Student: Which surface of the target, a ferredoxin, does this antibody Fv cover?
Target: MRVKFDRDTCVGMYQCVAEWDAFEKNLNDGKADLRGSEEEDEDVFVVEVPDGEEFDAKFAARVCPVDAIEVYDDDGEQVV
Starting VH and VL: VH: EVQLVQSGAEVKKPGASVKVSCEASGYTFTRSFINWVRQATGQGPEWMGWMYPKNGLTGYAQKFQGRVTLTGDTSISTAYMELSSLRSEDTAVYYCARRSNMRDDGLPPGGVLWGRGTLVTVSS VL: DIVMTQSPSILSASVGDRVTITCRASQTVDDRLAWYQQKPAEAPKLLIYKASNLQSGVPSRFSGSGSGTEFTLTISSLQPDDFGIYYCQQRYTVQKNFGQGTKVEIK

Predicted structure:
């Protein structure tokens, strides 16, 4: 399971931070950071979801008001 | 293909309001921010704010807070920028723009799609 | 707001010259720096993003470098189509501030 995070789209409402530990506040630019992620494109960050964290990752994506977070299953299909 | 088509030039008097439209086509309008940027003659571009069409959320540059209103109509894929209490220093070309996003919507990485601009002239 | 300061304001050059434009940010913007070219009566055109990445379709004579607070756009051999105004833009904060511009004109 993979999470994609569009950090440019992030507007710093931090609802994701409240739902999943992998998201952290960055007060320097007012956005969230995704711990352990790699930048695939400018401001697009990707991380593999650790076993047992799948529910939290999905819920973090669902609560984002600007749809900055997407979740993909192991087959590459978007599930959130 | 992917386009932002803006409304025509406008001439206004000080104290009036202006509303510039930006019609999107060729991508999913609801899933990309629209940014508004203005540029006065001989000056650099100046960011005014963003609007997310799906839910109408906005963020405004502090300079324009209270004077600018960004809206959208998803039924016609159109964004609007309204600037009130116009002054002569508001004379500029106003652009709508969107940046590429992770949804692979026809822009290369880092890419930006600009409208052609709308000249707004404020004269007494 | 992050203030973006470009130098020089005006640069006179001949076809074939190597041209260098600098951009300084008032605070770090990491590598979130873009360069644009603007022709009269046109919207800005993206040249470089993420400080050094050449945008698709932009000639390889354009290059960018720098990080943090100091950035450079280089045109290795100026062509007739390269005359115009160049802007840097920080993409670090939501304000996305632009520099004041550098006009590259024929000598």
């Amino acid at each position: 399971m993979r999470v994609k995070f569009d950090r440019d789209t992030c507007v710093g409402m931090y609802q994701c931070v409240a739902e999943w530990d992998a998201f952290e506040k960055n007060l320097n630019d007012g956005k969230a950071d995704l711990r352990g992620s790699e930048e695939e494109d400018e401001d697009v960050f990707v991380v593999e979801v650790p076993d047992g964290e799948e529910f939290d990752a999905k819920f973090a994506a669902r609560v984002c008001p600007v749809d900055a977070i997407e979740v993909y299953d192991d087959d590459g299909e978007q599930v959130v | 293909e992917v386009q932002l088509v803006q409304s025509g030039a406008e001439v206004k008097k000080p104290g009036a309001s202006v509303k510039v439209s930006c019609e999107a086509s060729g991508y999913t309008f609801t899933r990309s921010f629209i940014n508004w940027v203005r540029q006065a003659t001989g000056q650099g571009p100046e960011w005014m704010g963003w609007m997310y069409p799906k839910n109408g959320l906005t963020g405004y540059a502090q300079k324009f807070q209270g004077r600018v209103t960004l809206t959208g109509d998803t039924s016609i894929s159109t964004a609007y920028m309204e600037l009130s209490s116009l002054r002569s220093e508001d004379t500029a070309v106003y652009y709508c723009a969107r940046r590429s996003n992770m949804r692979d919507d026809g822009l290369p990485p880092g890419g930006v799609l600009w409208g052609r601009g709308t000249l707004v002239t404020v004269s007494s | 707001d992050i203030v973006m300061t470009q130098s020089p304001s005006i640069l006179s050059a001949s076809v074939g010259d190597r041209v260098t434009i600098t951009c300084r940010a008032s605070q770090t913007v990491d590598d979130r720096l873009a360069w644009y070219q603007q022709k009269p009566a046109e919207a800005p055109k993206l040249l470089i993003y993420k400080a050094s990445n050449l945008q698709s379709g932009v000639p390889s004579r354009f290059s960018g470098s720098g990080s943090g607070t100091e950035f450079t756009l280089t045109i290795s051999s100026l062509q007739p189509d390269d005359f115009g105004i160049y802007y840097c833009q920080q993409r670090y904060t939501v304000q996305k501030n632009f520099g004041q511009g550098t006009k590259v004109e024929i000598k």

Tutor: It covers strands and loops rich in acidic residues, including Asp8, Glu39, Glu42, Asp43, Asp67 and Glu70, beside a nonpolar patch of Val11, Pro65 and Val66. Numbering is sequential along each chain. All structures and binding effects here are computed, not measured. Each variant is compared with the parent, the best design so far, and its edits carry forward only if it does better.

Student: Should I worry that VH Leu57 to Tyr might wreck binding?

Tutor: No, predicted binding stays about the same. This CDR-H2 leucine rests on the target's Pro65. Tyrosine keeps that contact and reaches Met13, with no clear benefit, so leucine stays.

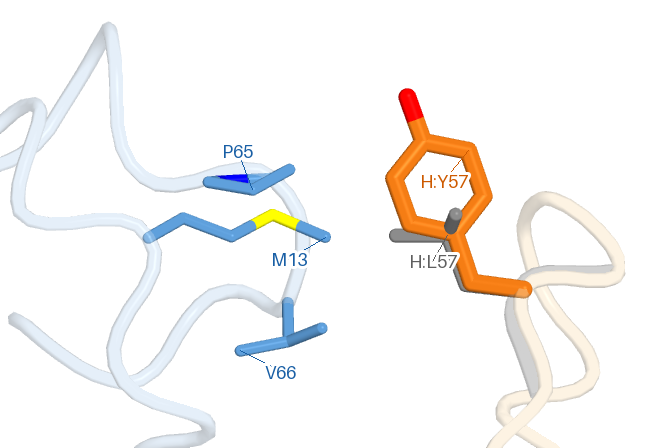
VH Leu57 to Tyr near Met13 and Pro65, with the old side chain gray, the new one orange and target residues blue. Throughout, dashed lines are the polar contacts of just the one model drawn; the text goes by what most predictions agree on, which may be fewer bonds.

Student: What would you expect from VH Arg103 to Ile?

Tutor: Expect weaker binding. In CDR-H3, the arginine forms a salt bridge with the target's Glu70 and a hydrogen bond to the Asp67 backbone. Isoleucine's side chain can do neither, which may be why the variant has no reliable placement.

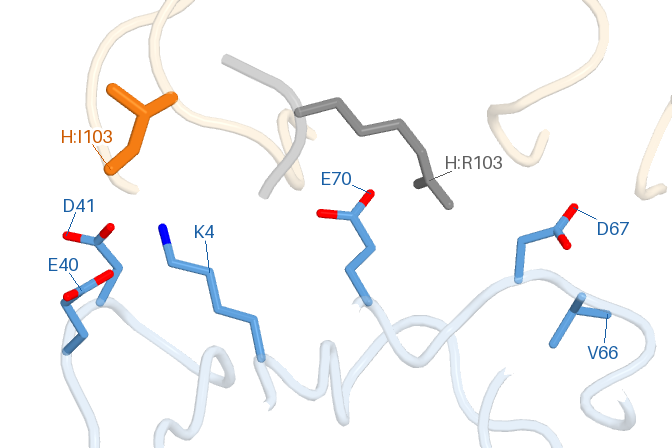
VH Arg103 to Ile, overlaid on the parent's pose near Asp67 and Glu70.

Student: Do VH Phe33 to Asn and VH Lys54 to His together improve or spoil binding?

Tutor: They are predicted to spoil it. Phe33 in CDR-H1 lies against the target's Thr9, Val11 and Val66, while Lys54 in CDR-H2 pairs with Asp67. The variant's position is uncertain. Losing either nonpolar surface or positive charge could be responsible.

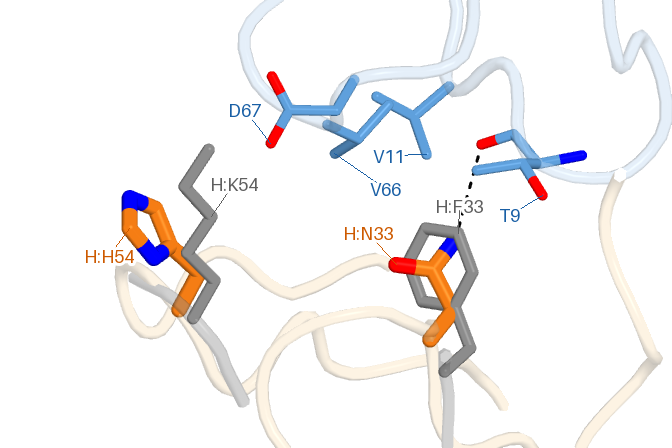
VH Phe33 to Asn and Lys54 to His, with Thr9, Val11, Val66 and Asp67.

Student: Is it risky to combine VH Gly110 to His with VL Lys50 to Tyr?

Tutor: Yes, predicted binding is far worse. Gly110 in CDR-H3 only grazes the target's Glu42, and Lys50 in CDR-L2 forms a salt bridge with Glu39. No convincing arrangement remains. Histidine may crowd the loop and tyrosine removes a charge, but their effects can't be separated.

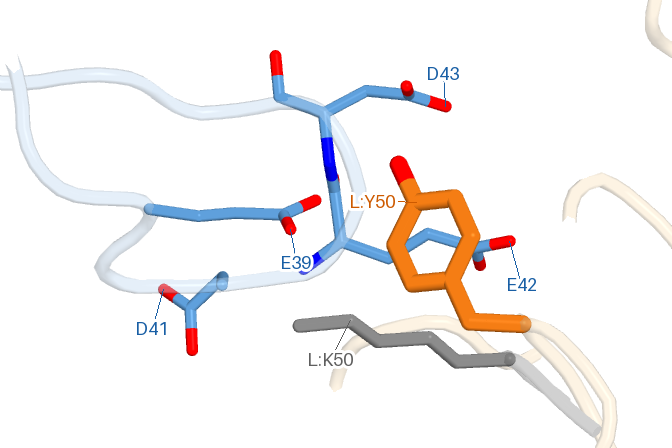
VL Lys50 to Tyr, overlaid on the parent's pose near Glu39 and Glu42.

Student: What should I expect from VL Arg32 to Met?

Tutor: Weaker binding, by the prediction. This CDR-L1 arginine bridges the target's Glu39 and Asp43. Methionine is long but neutral, and the fit becomes doubtful, suggesting that the charge matters.

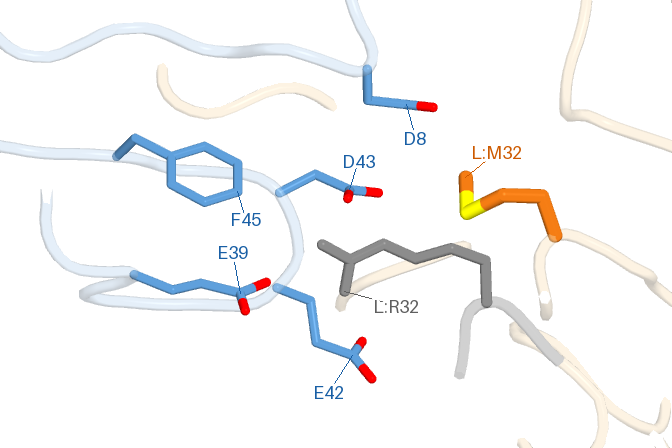
VL Arg32 to Met beside Glu39 and Asp43.

Student: Does VH Met102 to Phe with VL Val29 to Ile help or hurt?

Tutor: The pair improves predicted binding and becomes the parent. Met102 in CDR-H3 lies across the target's Lys4, Asp6, Val44, Ala68, Ile69 and Glu70. Phenylalanine covers much the same area, gaining Phe5 and losing Ile69. VL position 29, in CDR-L1, has no lasting target contact either way. The flat ring may suit these strands, but neither edit can claim the credit alone.

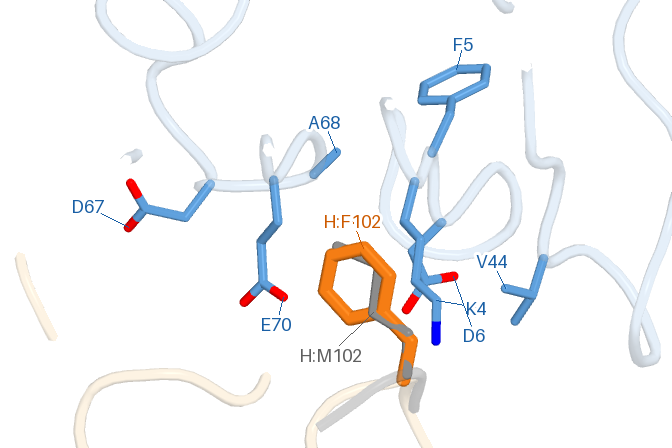
VH Met102 to Phe among Lys4, Phe5, Asp6, Val44 and Glu70.

Student: Could VL Lys50 to Leu alone damage binding?

Tutor: Yes, the predicted loss is large. Leucine cannot replace the salt bridge to the target's Glu39, and the antibody has no dependable placement. Like the earlier tyrosine, it removes a positive charge, probably the important feature here.

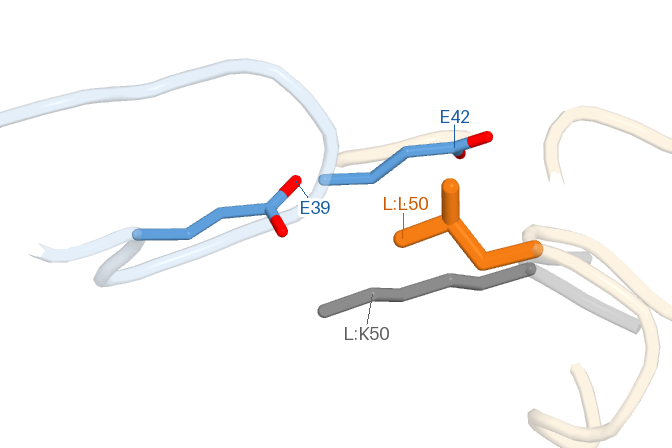
VL Lys50 to Leu, overlaid on the parent's pose near Glu39 and Glu42.

Student: What happens with VH Pro109 to Arg?

Tutor: Expect roughly unchanged binding, so proline stays. It sits in CDR-H3 against the target's Asp41. Arginine keeps that contact, adding a salt bridge to Asp6 and a hydrogen bond to the Glu42 backbone. Elsewhere, VL Arg32 settles against Asp43 and VH Phe102 leaves Phe5. Losing proline's rigidity may offset the gains.

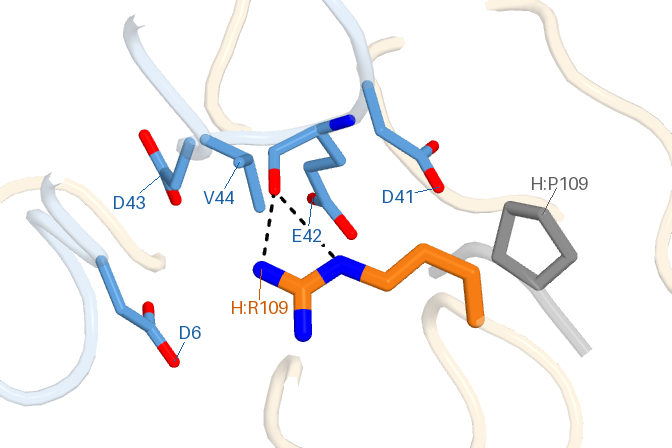
VH Pro109 to Arg near Asp6, Asp41 and Glu42.

Student: Is VH Phe33 to Leu better or worse?

Tutor: Far better in predicted binding, and it becomes the parent. Leucine keeps the target's Thr9 and Val66 but gives up Val11, while VL Tyr92 loses touch with Asn28. Those losses don't explain the gain. Perhaps a smaller side chain that stays nonpolar, unlike asparagine, fits more comfortably.

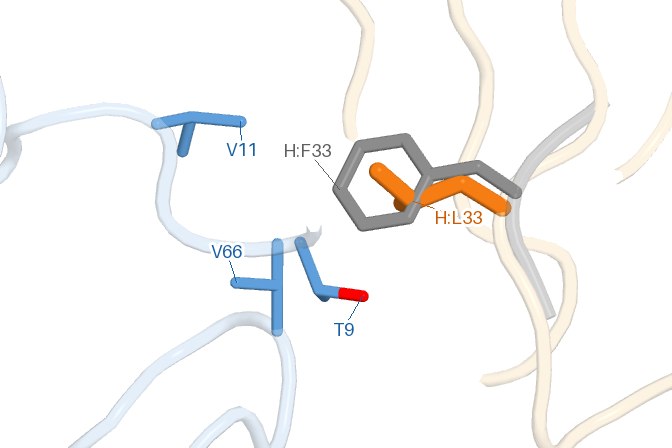
VH Phe33 to Leu beside Thr9, Val11 and Val66.

Student: Should VL Tyr92 to Trp concern me?

Tutor: Yes, binding is predicted to worsen. Both rings, in CDR-L3, lie against the target's Asp29, so the contacts don't account for it. A larger ring may be awkward beside this polar loop.

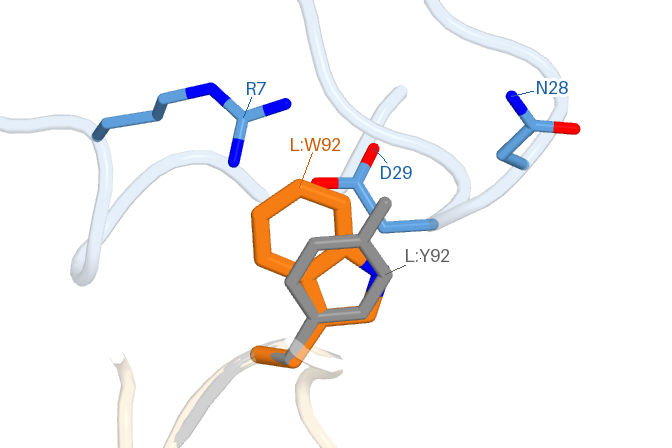
VL Tyr92 to Trp near Asn28 and Asp29.

Student: What would VH Phe102 to Tyr do?

Tutor: Expect weaker binding. Tyrosine adds a hydrogen bond to the target's Glu70 and keeps Lys4 and Val44, but loses Phe5 and Asp6. VL Val94 also meets Val11. Accommodating the hydroxyl may pull the ring from a better position.

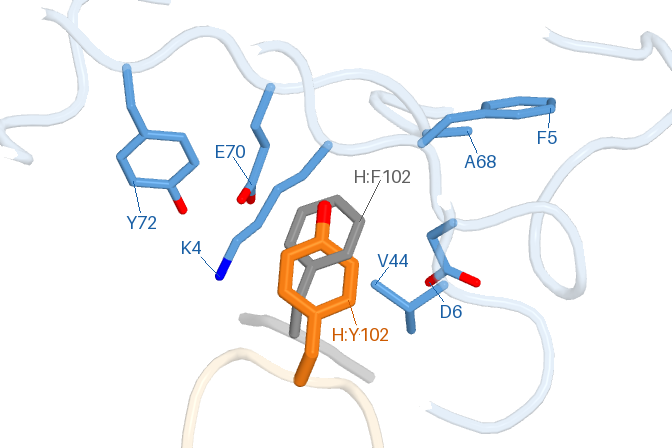
VH Phe102 to Tyr among Lys4, Phe5, Asp6, Val44 and Glu70.

Student: Does VL Thr93 to Ile improve or spoil things?

Tutor: Neither, according to the prediction, so threonine stays. Both side chains touch the target's Asp29 from CDR-L3, suggesting that the hydroxyl contributes little.

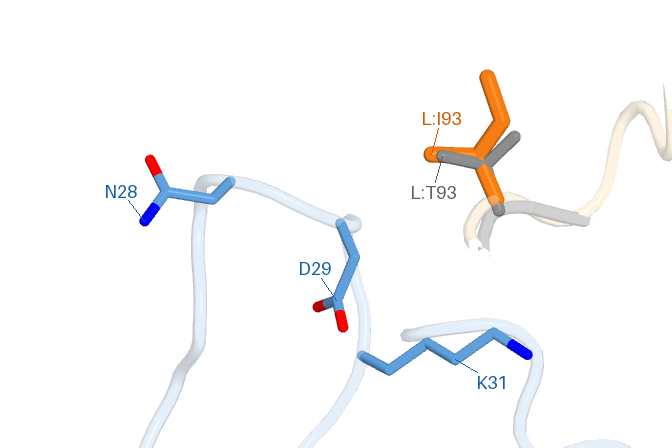
VL Thr93 to Ile beside Asp29.

Student: Might VH Arg99 to Thr with VL Lys50 to Pro ruin binding?

Tutor: Yes, predicted binding drops sharply. Arg99 in CDR-H3 forms salt bridges with the target's Asp8, Glu42 and Asp43; Lys50 pairs with Glu39 and leans on Glu42. With both charges gone, the complex can't be placed with confidence. Replacing Lys50 alone is already very costly, so Arg99's share is unknown.

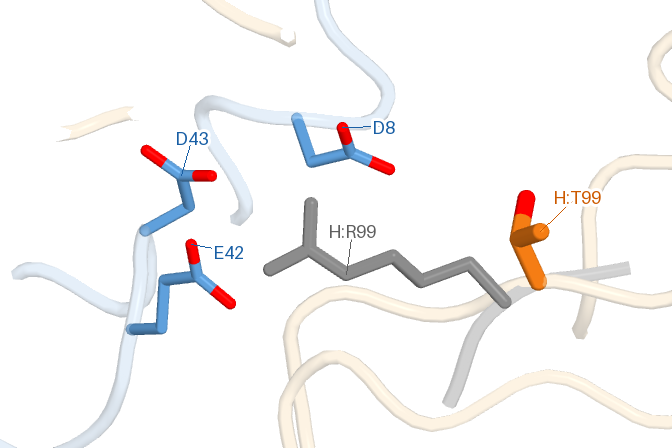
VH Arg99 to Thr, overlaid on the parent's pose near Asp8, Glu42 and Asp43.

Student: What do you expect from VH Lys54 to Tyr?

Tutor: Weaker predicted binding. The salt bridge to the target's Asp67 gives way to a glancing contact. Together with the earlier histidine variant, this suggests a preference for a full positive charge.

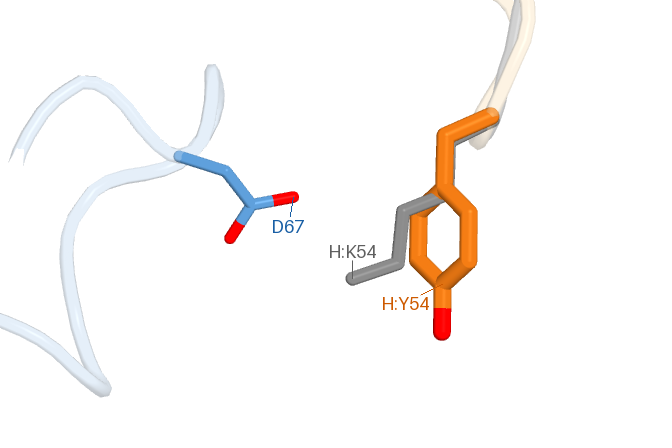
VH Lys54 to Tyr beside Asp67.

Student: Do VH Arg31 to Glu and VH Leu33 to Ile together help or hurt?

Tutor: They hurt predicted binding greatly. Arg31 in CDR-H1 just brushes the target's Glu70, whereas glutamate makes no stable contact. Isoleucine touches Thr9 and Val66, as leucine does. Repulsion from the acidic surface is plausible, but so is a poor fit from isoleucine's different branching.

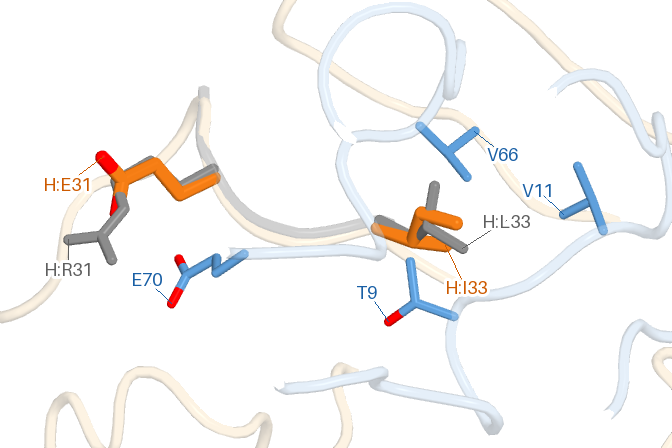
VH Arg31 to Glu and Leu33 to Ile, with Thr9, Val66 and Glu70.

Student: Is VH Tyr52 to Leu a danger?

Tutor: Yes, expect much weaker binding. This CDR-H2 tyrosine lies against the target's Val66 and Asp67 and hydrogen-bonds to Asp67. Leucine keeps only Val66. VH Lys54 now presses against Asp67 and VL Val94 against Val11, but these apparently can't make up for the ring and its hydroxyl.

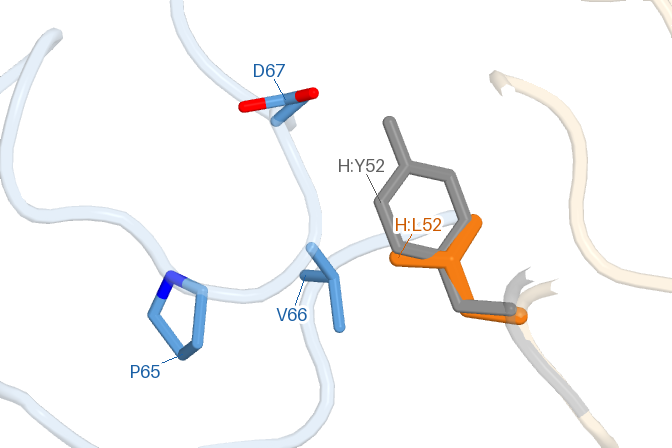
VH Tyr52 to Leu near Val66 and Asp67.

Student: What would you expect from VL Tyr92 to Arg?

Tutor: Expect stronger binding, so this edit is kept. Arginine still lies against the target's Asp29 and adds a salt bridge to it. That probably explains the gain, since neither tyrosine nor tryptophan offers a complementary charge.

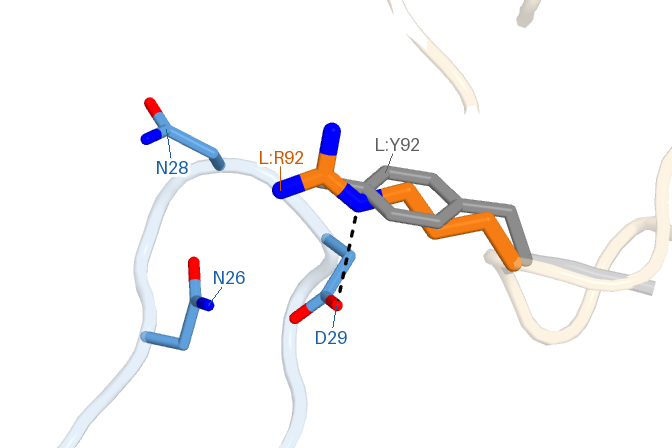
VL Tyr92 to Arg near Asn28 and Asp29.

Student: Which design is best overall?

Tutor: That last variant, carrying VH Phe33 to Leu, VH Met102 to Phe, VL Val29 to Ile and VL Tyr92 to Arg. Its predicted binding is far better than the starting design's, and its interface is modelled with confidence.
Final VH and VL: VH: EVQLVQSGAEVKKPGASVKVSCEASGYTFTRSLINWVRQATGQGPEWMGWMYPKNGLTGYAQKFQGRVTLTGDTSISTAYMELSSLRSEDTAVYYCARRSNFRDDGLPPGGVLWGRGTLVTVSS VL: DIVMTQSPSILSASVGDRVTITCRASQTIDDRLAWYQQKPAEAPKLLIYKASNLQSGVPSRFSGSGSGTEFTLTISSLQPDDFGIYYCQQRRTVQKNFGQGTKVEIK

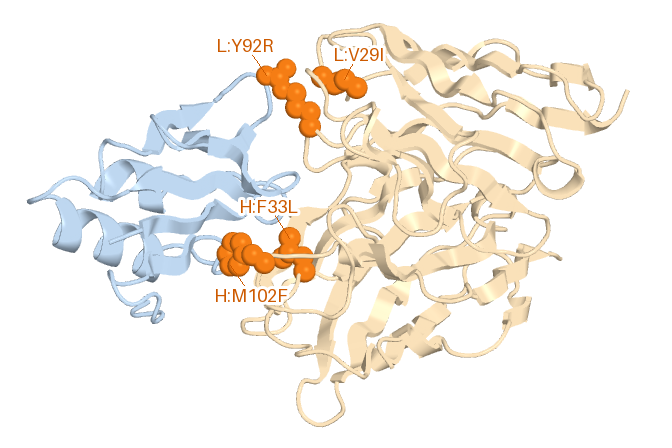
The final complex, with the target pale blue, the binder pale orange and changed side chains as orange spheres.

Student: So what does this target want from a binder?

Tutor: The predictions favor positive side chains facing its acidic residues: VL Lys50 at Glu39, VL Arg32 at Glu39 and Asp43, VL Arg92 at Asp29, VH Lys54 at Asp67 and VH Arg103 at Glu70. VH Arg99 meets Asp8, Glu42 and Asp43, though no variant isolates its contribution.

For packing, they favor leucine at VH 33 against Thr9 and Val66, tyrosine at VH 52 with its hydrogen bond to Asp67, and phenylalanine over tyrosine at VH 102, across Lys4 and Val44.

They argue against neutralizing those charges, enlarging the ring at VL 92 and, less certainly, placing an acid near Glu70. Extra contacts alone are not enough: even a new salt bridge from VH 109 leaves predicted binding about the same.